Substitutions in a minibinder against a Clostridium DUF4180 protein

The binder covered a largely helical surface of a DUF4180 domain-containing protein from Clostridium, where exposed aromatic and aliphatic side chains lay among charged ones. All structures and binding effects described here were computed, and none were measured.

Target sequence: MKYNVVEKLNKKYLEFNGASNEQIKSEQDSLDIISSCWESDVYNVLLHEEILSDDFFNLRTKLAGMILQKFINYRIKMVIVLNNEDRVNDRFREMMLESNKGKALGVFMDKSEAENWLLDIK

Starting binder, 87 residues: EIIKKLKKLFVRFYKKAKKLDGKEFIKFLKKAKPEFKEFKKEIEEEIKKKKKGLSKKEKKRIEQILEQAENFFEDIEKMAKKKAKKK

The predicted pose of the binder on its target:
């Protein structure tokens, strides 16, 4: 899976925007992101919606939970940028509001807001 | 230093595991498991050599990274089993 290293205010994150047309469809697919973090020594990741499957946003599949737990185990901080509010249902939206209060997973519509949360800016 | 070597080794393992088909991957996995154990032993010996130079905080960090490496190897094993099952 292709990624970019982005630097902002002397802090770095990996950006995954779907340029390779690959998606995270399973817990195994998240290993691409983990490997990329280890390769680059950067542990903040920004995921664009396009790289995440419909199953990820369906909490009944448990895919989001499994991936989140895995990233916590690997000390990776994750933020997701959504293109459209309608991508998620009410149950996922409740989870994202609670998650945004923490430090492990954030979900935002605005990329600048996502970056600020991810890198602890402002 | 030791941590960087471990991370580079596992990135190489993952890239190779991704490349191989299910049968070849199981073969690789059987070979890789002893190599990981030997590498882990090497890291533990390097920590013992630096015993007096390591703080409590540094020892805890190294232990966490070793735990992450074990989890990563287990994740690779899980991937191998799923690939083999597709046959």
């Amino acid at each position: 899976m292709k990624y970019n290293v982005v630097e902002k205010l002397n802090k770095k994150y990996l950006e995954f925007n779907g340029a390779s047309n690959e998606q995270i469809k399973s817990e195994q697919d998240s290993l691409d992101i983990i490997s990329s973090c280890w390769e680059s020594d950067v542990y903040n990741v920004l995921l664009h919606e396009e790289i995440l499957s419909d199953d990820f946003f369906n909490l009944r599949t448990k895919l989001a939970g499994m991936i989140l737990q895995k990233f916590i185990n690997y000390r990776i901080k994750m933020v997701i940028v959504l293109n459209n509010e309608d991508r998620v249902n009410d149950r996922f939206r409740e989870m994202m509001l609670e998650s945004n209060k923490g430090k492990a997973l954030g979900v935002f519509m605005d990329k600048s807001e996502a970056e600020n949360w991810l890198l602890d800016i402002k | 230093e030791i941590i960087k070597k471990l991370k580079k080794l596992f990135v190489r393992f993952y890239k190779k595991a991704k490349k191989l088909d299910g049968k070849e991957f199981i073969k690789f996995l059987k070979k890789a498991k002893p190599e990981f154990k030997e590498f882990k032993k090497e890291i533990e010996e390097e920590i013992k050599k630096k015993k007096k130079g390591l703080s409590k905080k540094e020892k805890k960090r190294i232990e966490q990274i070793l735990e992450q490496a074990e989890n990563f190897f287990e994740d690779i094993e899980k991937m191998a089993k799923k690939k083999a099952k597709k046959k």

On the target, L31, W38 and Y74 offered nonpolar surface, with Q28, D32, S35, E39 and K70 nearby and D41, Y43 and R75 in adjoining loops. The binder met this site with its first and third helices. Each variant was made from the parent, meaning the best design up to that point, and compared with it. All substitutions were in the binder.

K7V with D75Y underperformed the starting design in silico, and no reliable binding pose emerged. In helix 1, K7 had packed on target W38, formed a salt bridge with D41 and hydrogen-bonded to Y43. In helix 3, D75 had touched target L31, paired with K70 and hydrogen-bonded to Y74. Neither replacement could form a salt bridge, a possible cause, though their effects could not be separated.

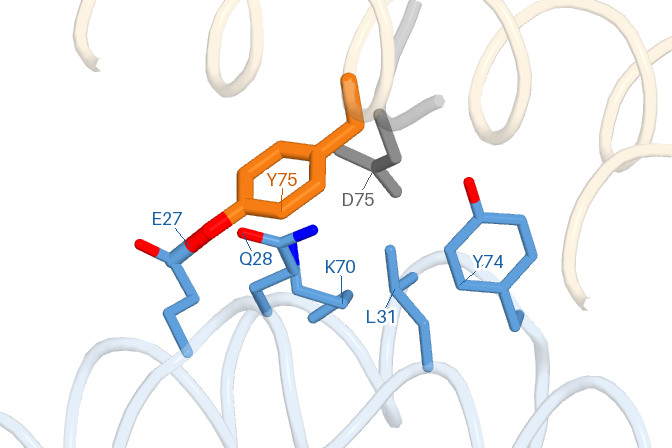
D75Y beside target L31, K70 and Y74, with the old side chain gray, the new one orange and target residues blue. In every panel, a dashed line is a polar contact in that particular model; the description keeps to bonds found in a majority of the models.

F72L and K78D, both in helix 3, were predicted to be tolerated, leaving the design about level with the parent, which was kept. F72 had packed on target L31 and Y74, whereas leucine lay against I34, W38 and Y74, apparently an adequate nonpolar substitute here. Position 78 lost its faint contact with target Q28. Elsewhere, binder Q68 gained a hydrogen bond to the target's N73 backbone, while binder D75 lost its bond to Y74.

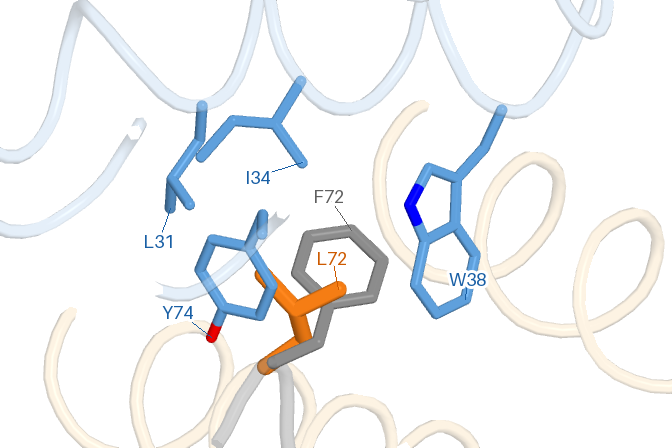
F72L among target L31, I34, W38 and Y74.

The variant carrying Y14W and Q68N came out behind in the prediction, with its placement uncertain. Y14 in helix 1 had packed on target L31, D32 and S35 and hydrogen-bonded to both the side chain and backbone of D32. Tryptophan was bulkier and lacked the hydroxyl. Q68 in helix 3 had rested on target W38 and Y74, which the shorter asparagine may have struggled to reach.

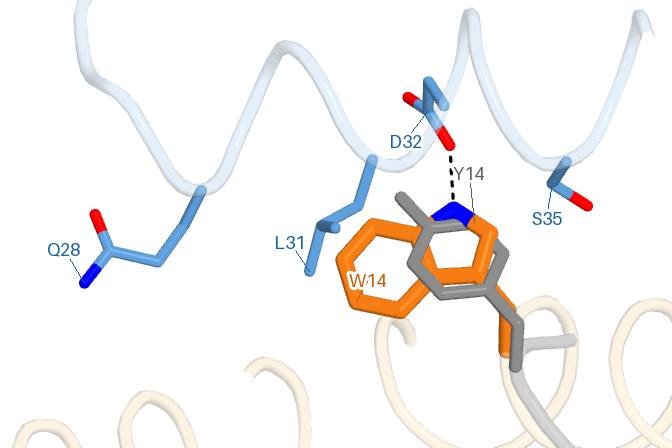
Y14W near target Q28, L31, D32 and S35.

Combining K18T, Q68N and K78M was also predicted to be damaging, and the model could not dock the binder with confidence. Threonine could not replace the salt bridge from K18 in helix 1 to target D32, while K78 had only grazed Q28. Q68N had now appeared in two unfavorable variants, but never alone.

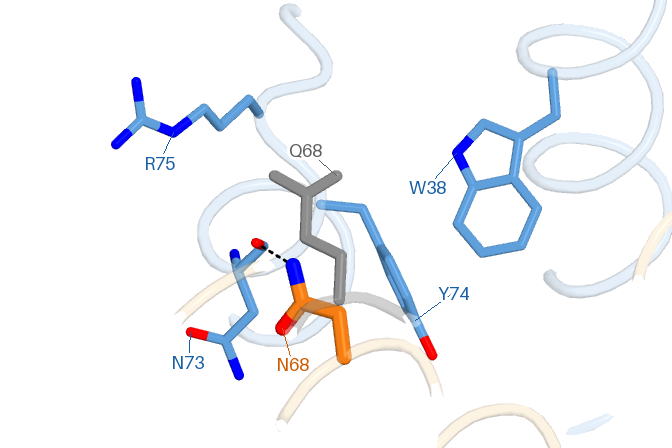
Q68N with target W38, N73, Y74 and R75.

L6V, F10Y and A80V together made no appreciable difference in silico and were not carried forward. Binder positions 6 and 80 had no consistent target contact before or after. At position 10 in helix 1, tyrosine packed on target W38 as phenylalanine had, suggesting that the ring did the work and the hydroxyl added little.

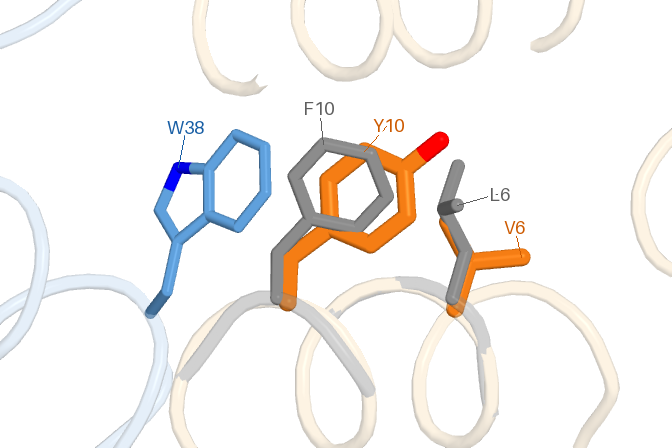
F10Y and L6V, with target W38.

With K31D, K78L and K82D, the design outperformed the parent in silico and replaced it. Binder position 31, in helix 2, stayed clear of the target. L78 brushed target Q28 much as lysine had, and D82, late in helix 3, touched Q28 less than K82 had. New hydrogen bonds appeared elsewhere, from binder Q64 to target R75 and from binder Q68 to the N73 backbone. Removing three lysines from a lysine-rich binder might have eased internal repulsion, but contacts at the substituted positions did not explain the gain.

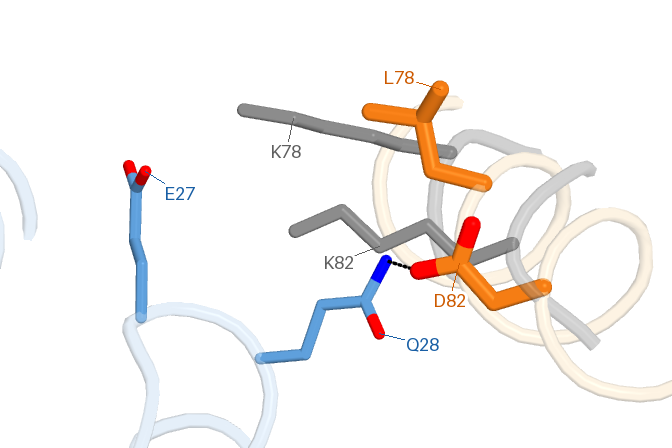
K78L and K82D near target E27 and Q28.

F72Y and L78V were predicted to be severely damaging, and left no trustworthy model of the complex. In this parent, F72 sat among target L31, I34, W38 and Y74 and made a backbone hydrogen bond with Y74. A hydroxyl would plausibly be costly to bury in that nonpolar setting. L78 had hardly met the target, making F72Y the likelier cause, although valine's low helix propensity could have contributed.

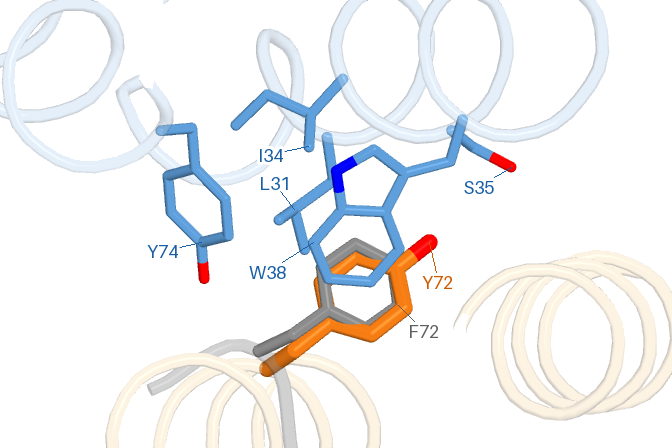
F72Y among target L31, I34, S35, W38 and Y74.

A variant with Q68D, N71D and F72L, all in helix 3, came out behind in the prediction. D68 packed on target W38 and formed a salt bridge with R75, but gave up glutamine's contacts with Y74 and the N73 backbone. D71 gained packing and a backbone hydrogen bond with target Y74, which N71 had scarcely touched. L72 kept target W38 and Y74 but lost L31 and I34. The new polar contacts apparently did not make up for what was lost.

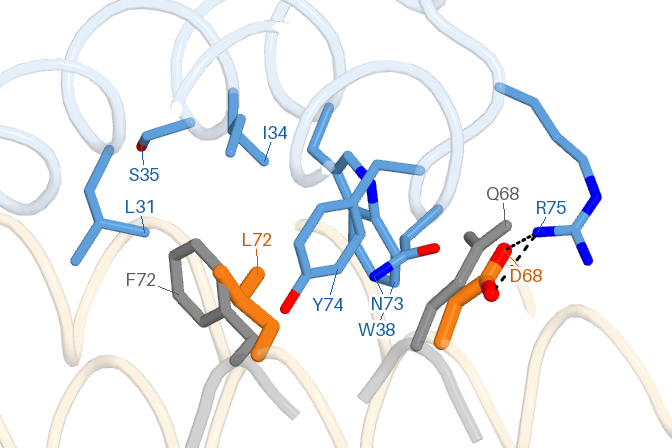
F72L and Q68D with target L31, I34, W38, N73, Y74 and R75.

K7T, N71D and L78K were predicted to be advantageous together, and this variant became the parent. T7 still packed on target W38 but dropped lysine's hydrogen bond to Y43. D71 again made a backbone hydrogen bond with target Y74, and the restored K78 stayed at the fringe near Q28. Binder Q64 and Q68 lost their hydrogen bonds to R75 and N73, and F72 lost contact with L31. The contacts gave no clear reason for the improvement, but showed that position 7 did not require lysine.

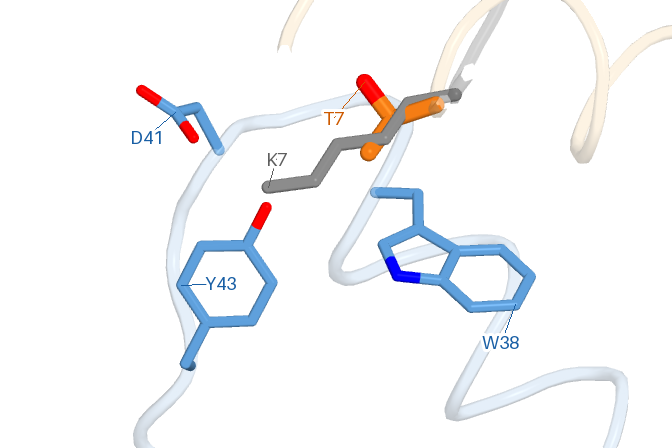
K7T beside target W38, D41 and Y43.

The combination of T7V, K18R and D71F underperformed in silico. V7 retained the packing on target W38, and R18 kept the salt bridge to D32 while adding one to E22. F71 packed on target N73 and Y74 but lacked the backbone hydrogen bond seen with aspartate. That loss, or a large nonpolar ring at the edge of the site, may have outweighed the added contacts.

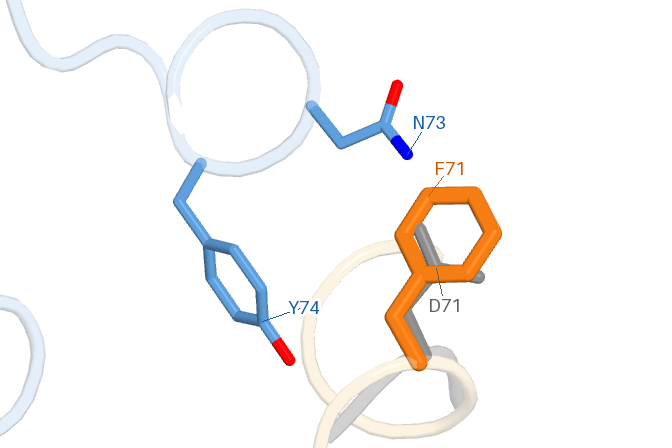
D71F next to target N73 and Y74.

D75V with K78A fell far behind the parent in the prediction. V75 still packed on target L31, but the salt bridge to K70 and the hydrogen bond to Y74 were gone. A78 remained marginal, near target Q28. Binder Q68 gained backbone hydrogen bonds with N73 and Y74, while binder D71 lost its bond to Y74 and Q64 left R75. Since position 78 had accepted quite different side chains, losing the carboxylate at 75 seemed the most probable cause.

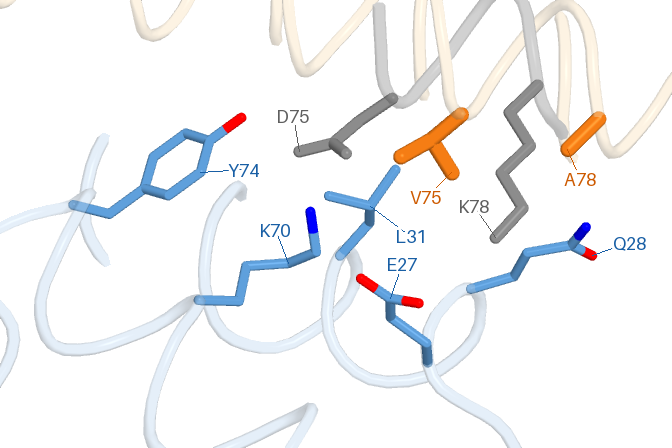
D75V and K78A with target E27, Q28, L31, K70 and Y74.

Together, T7I, Y14K and Q64S were predicted to be highly damaging, and the binder found no convincing position on the target. T7 had packed on target W38, and Q64 in helix 3 on R75. Lysine at 14 could in principle pair with target D32, but offered no ring to lay across L31 and S35, which may have been the greater loss.

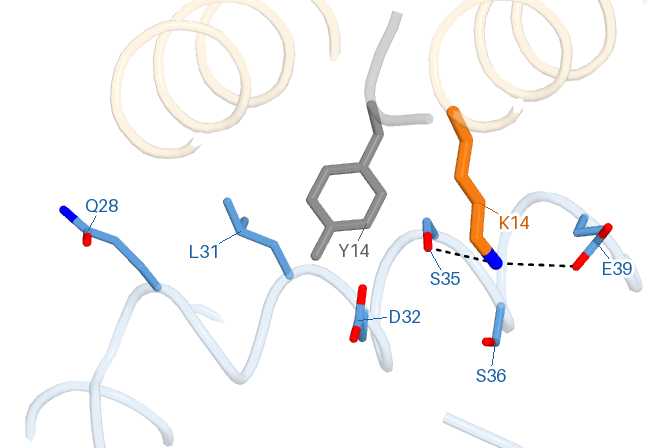
Y14K near target L31, D32, S35 and E39.

T7V, F72L and D82E underperformed by a wide margin in silico, with the binding mode unresolved. In the parent, T7 touched target W38, F72 packed on W38 and Y74, and D82 hydrogen-bonded to Q28. Each substitution was chemically modest, and both V7 and L72 had kept target contacts in earlier variants, so the size of the drop was not readily explained.

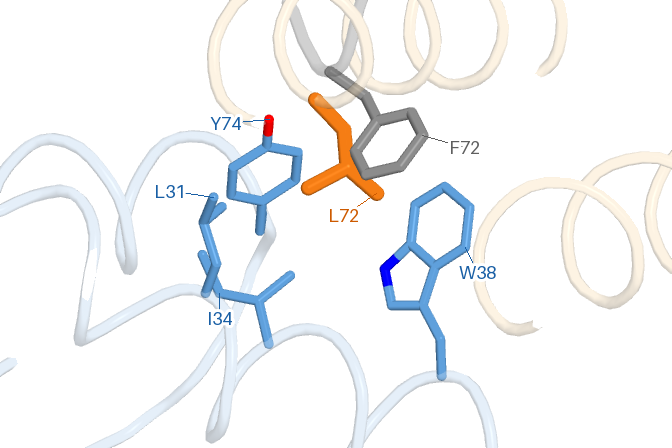
F72L with target L31, I34, W38 and Y74.

The prediction also placed Q64M, F72L and M79Q well behind the parent, without a dependable pose. These substitutions spanned the contact face of helix 3, where Q64 had rested on target R75 and M79 on Q28. Shrinking residue 72 while making residue 79 more polar may have removed too much nonpolar packing at once.

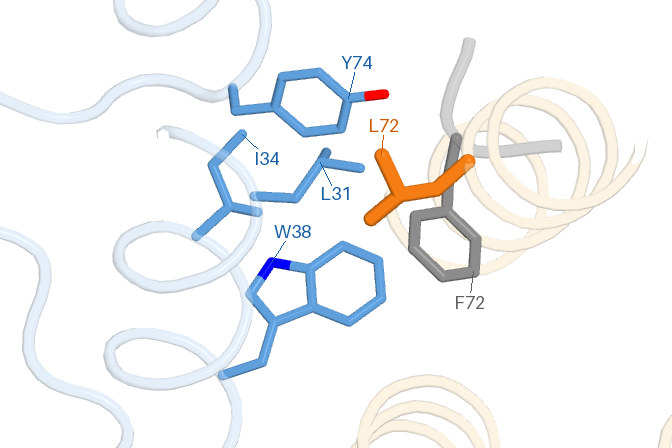
F72L shown against target L31, I34, W38 and Y74.

For F10Y, K15L and F72L, the predicted damage was again large and the docking uncertain. K15L removed the charge that helix 1 had paired with target E39, while the other substitutions altered rings that packed on W38. F10Y and F72L had each been tolerated in variants of the starting design, so the lost salt bridge, the combination or the changed parent could have been responsible.

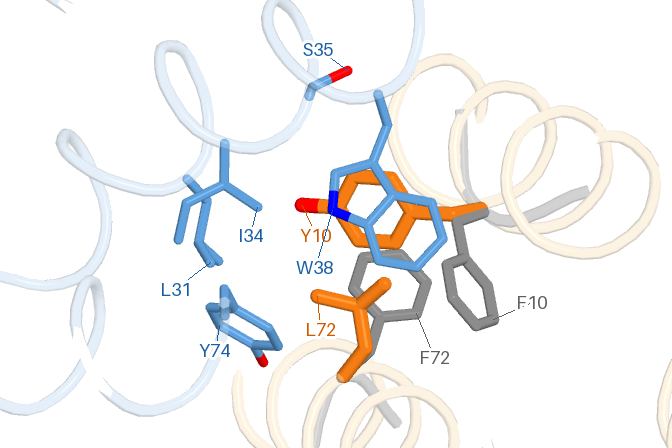
F72L and F10Y around target W38, with L31, I34, S35 and Y74.

Y14H paired with K18R came out far behind in silico, and no well-defined complex was obtained. Both positions had engaged target D32. Arginine at 18 had preserved that salt bridge in an earlier variant, so suspicion fell mainly on histidine, probably too short and polar to reproduce tyrosine's packing and hydrogen bonds.

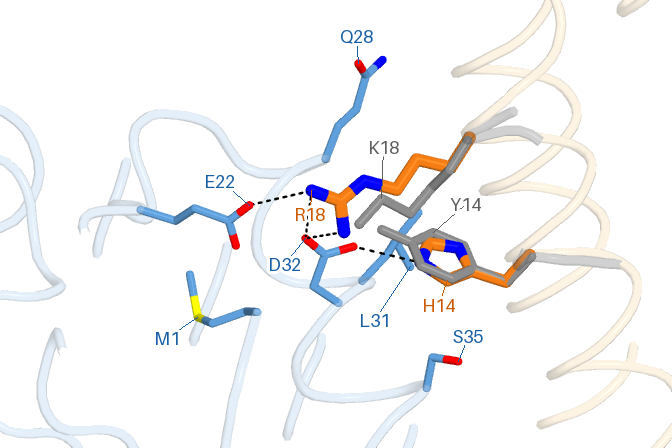
Y14H and K18R near target E22, L31, D32 and S35.

F36L with A69G outperformed the parent in silico and was adopted. Neither binder position, 36 in helix 2 or 69 in helix 3, made a steady target contact before or after. Binder F72 regained its packing on target L31, while D71 lost its backbone hydrogen bond with Y74. The smaller side chains may have let the helices settle differently, but any such effect was indirect and could not be assigned to one substitution.

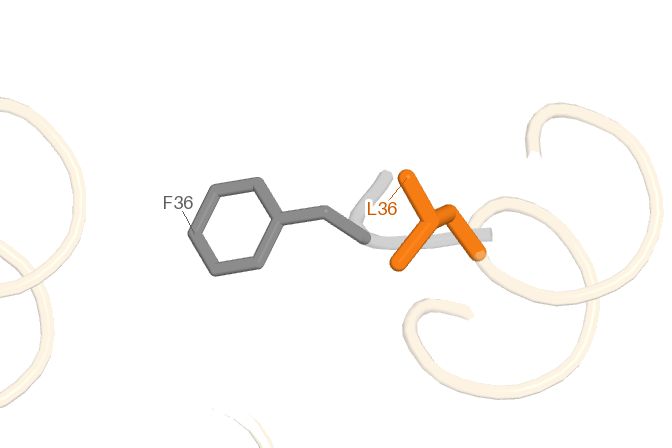
F36L in the binder, with no target residue close enough to be drawn.

That variant was the best overall, predicted to be far ahead of the start and to form a confidently modelled interface. It differed from the start by K7T, K31D, F36L, A69G, N71D and K82D, position 78 having returned to lysine.

Final binder: EIIKKLTKLFVRFYKKAKKLDGKEFIKFLKDAKPELKEFKKEIEEEIKKKKKGLSKKEKKRIEQILEQGEDFFEDIEKMAKDKAKKK

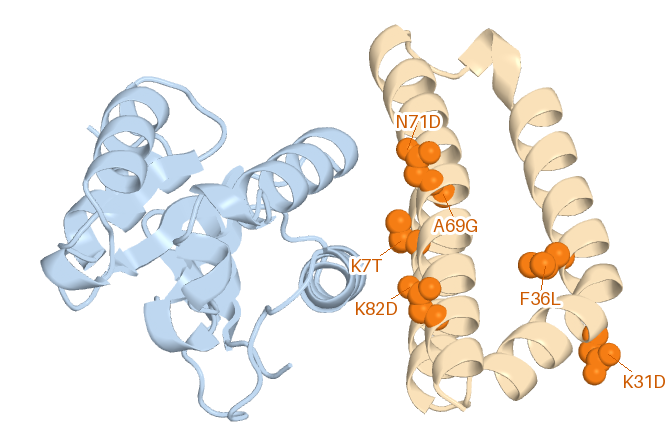
The final complex, with the target pale blue, the binder pale orange and side chains that differ from the start as orange spheres.

For this target, the predictions favored a nonpolar center bordered by matched charges. On binder helix 1, T7, F10 and V11 covered target W38, tyrosine at 14 combined packing on L31 and S35 with hydrogen bonds to D32, and positive side chains at 15 and 18 met E39 and D32. On helix 3, they favored glutamine at 68 against target Y74, phenylalanine at 72 among L31, W38 and Y74, and aspartate at 75 for K70 and Y74, with M79 and D82 beside Q28.

Although no substitution was tested alone, the predictions argued against replacing binder Y14 or D75, shortening Q68, adding a hydroxyl at 72 or removing the charges at 15 and 18. Leucine at 72 was tolerated in only one combination. Additional salt bridges did not ensure better predicted binding, and the favored variants changed peripheral or noncontacting positions while keeping the central side chains intact.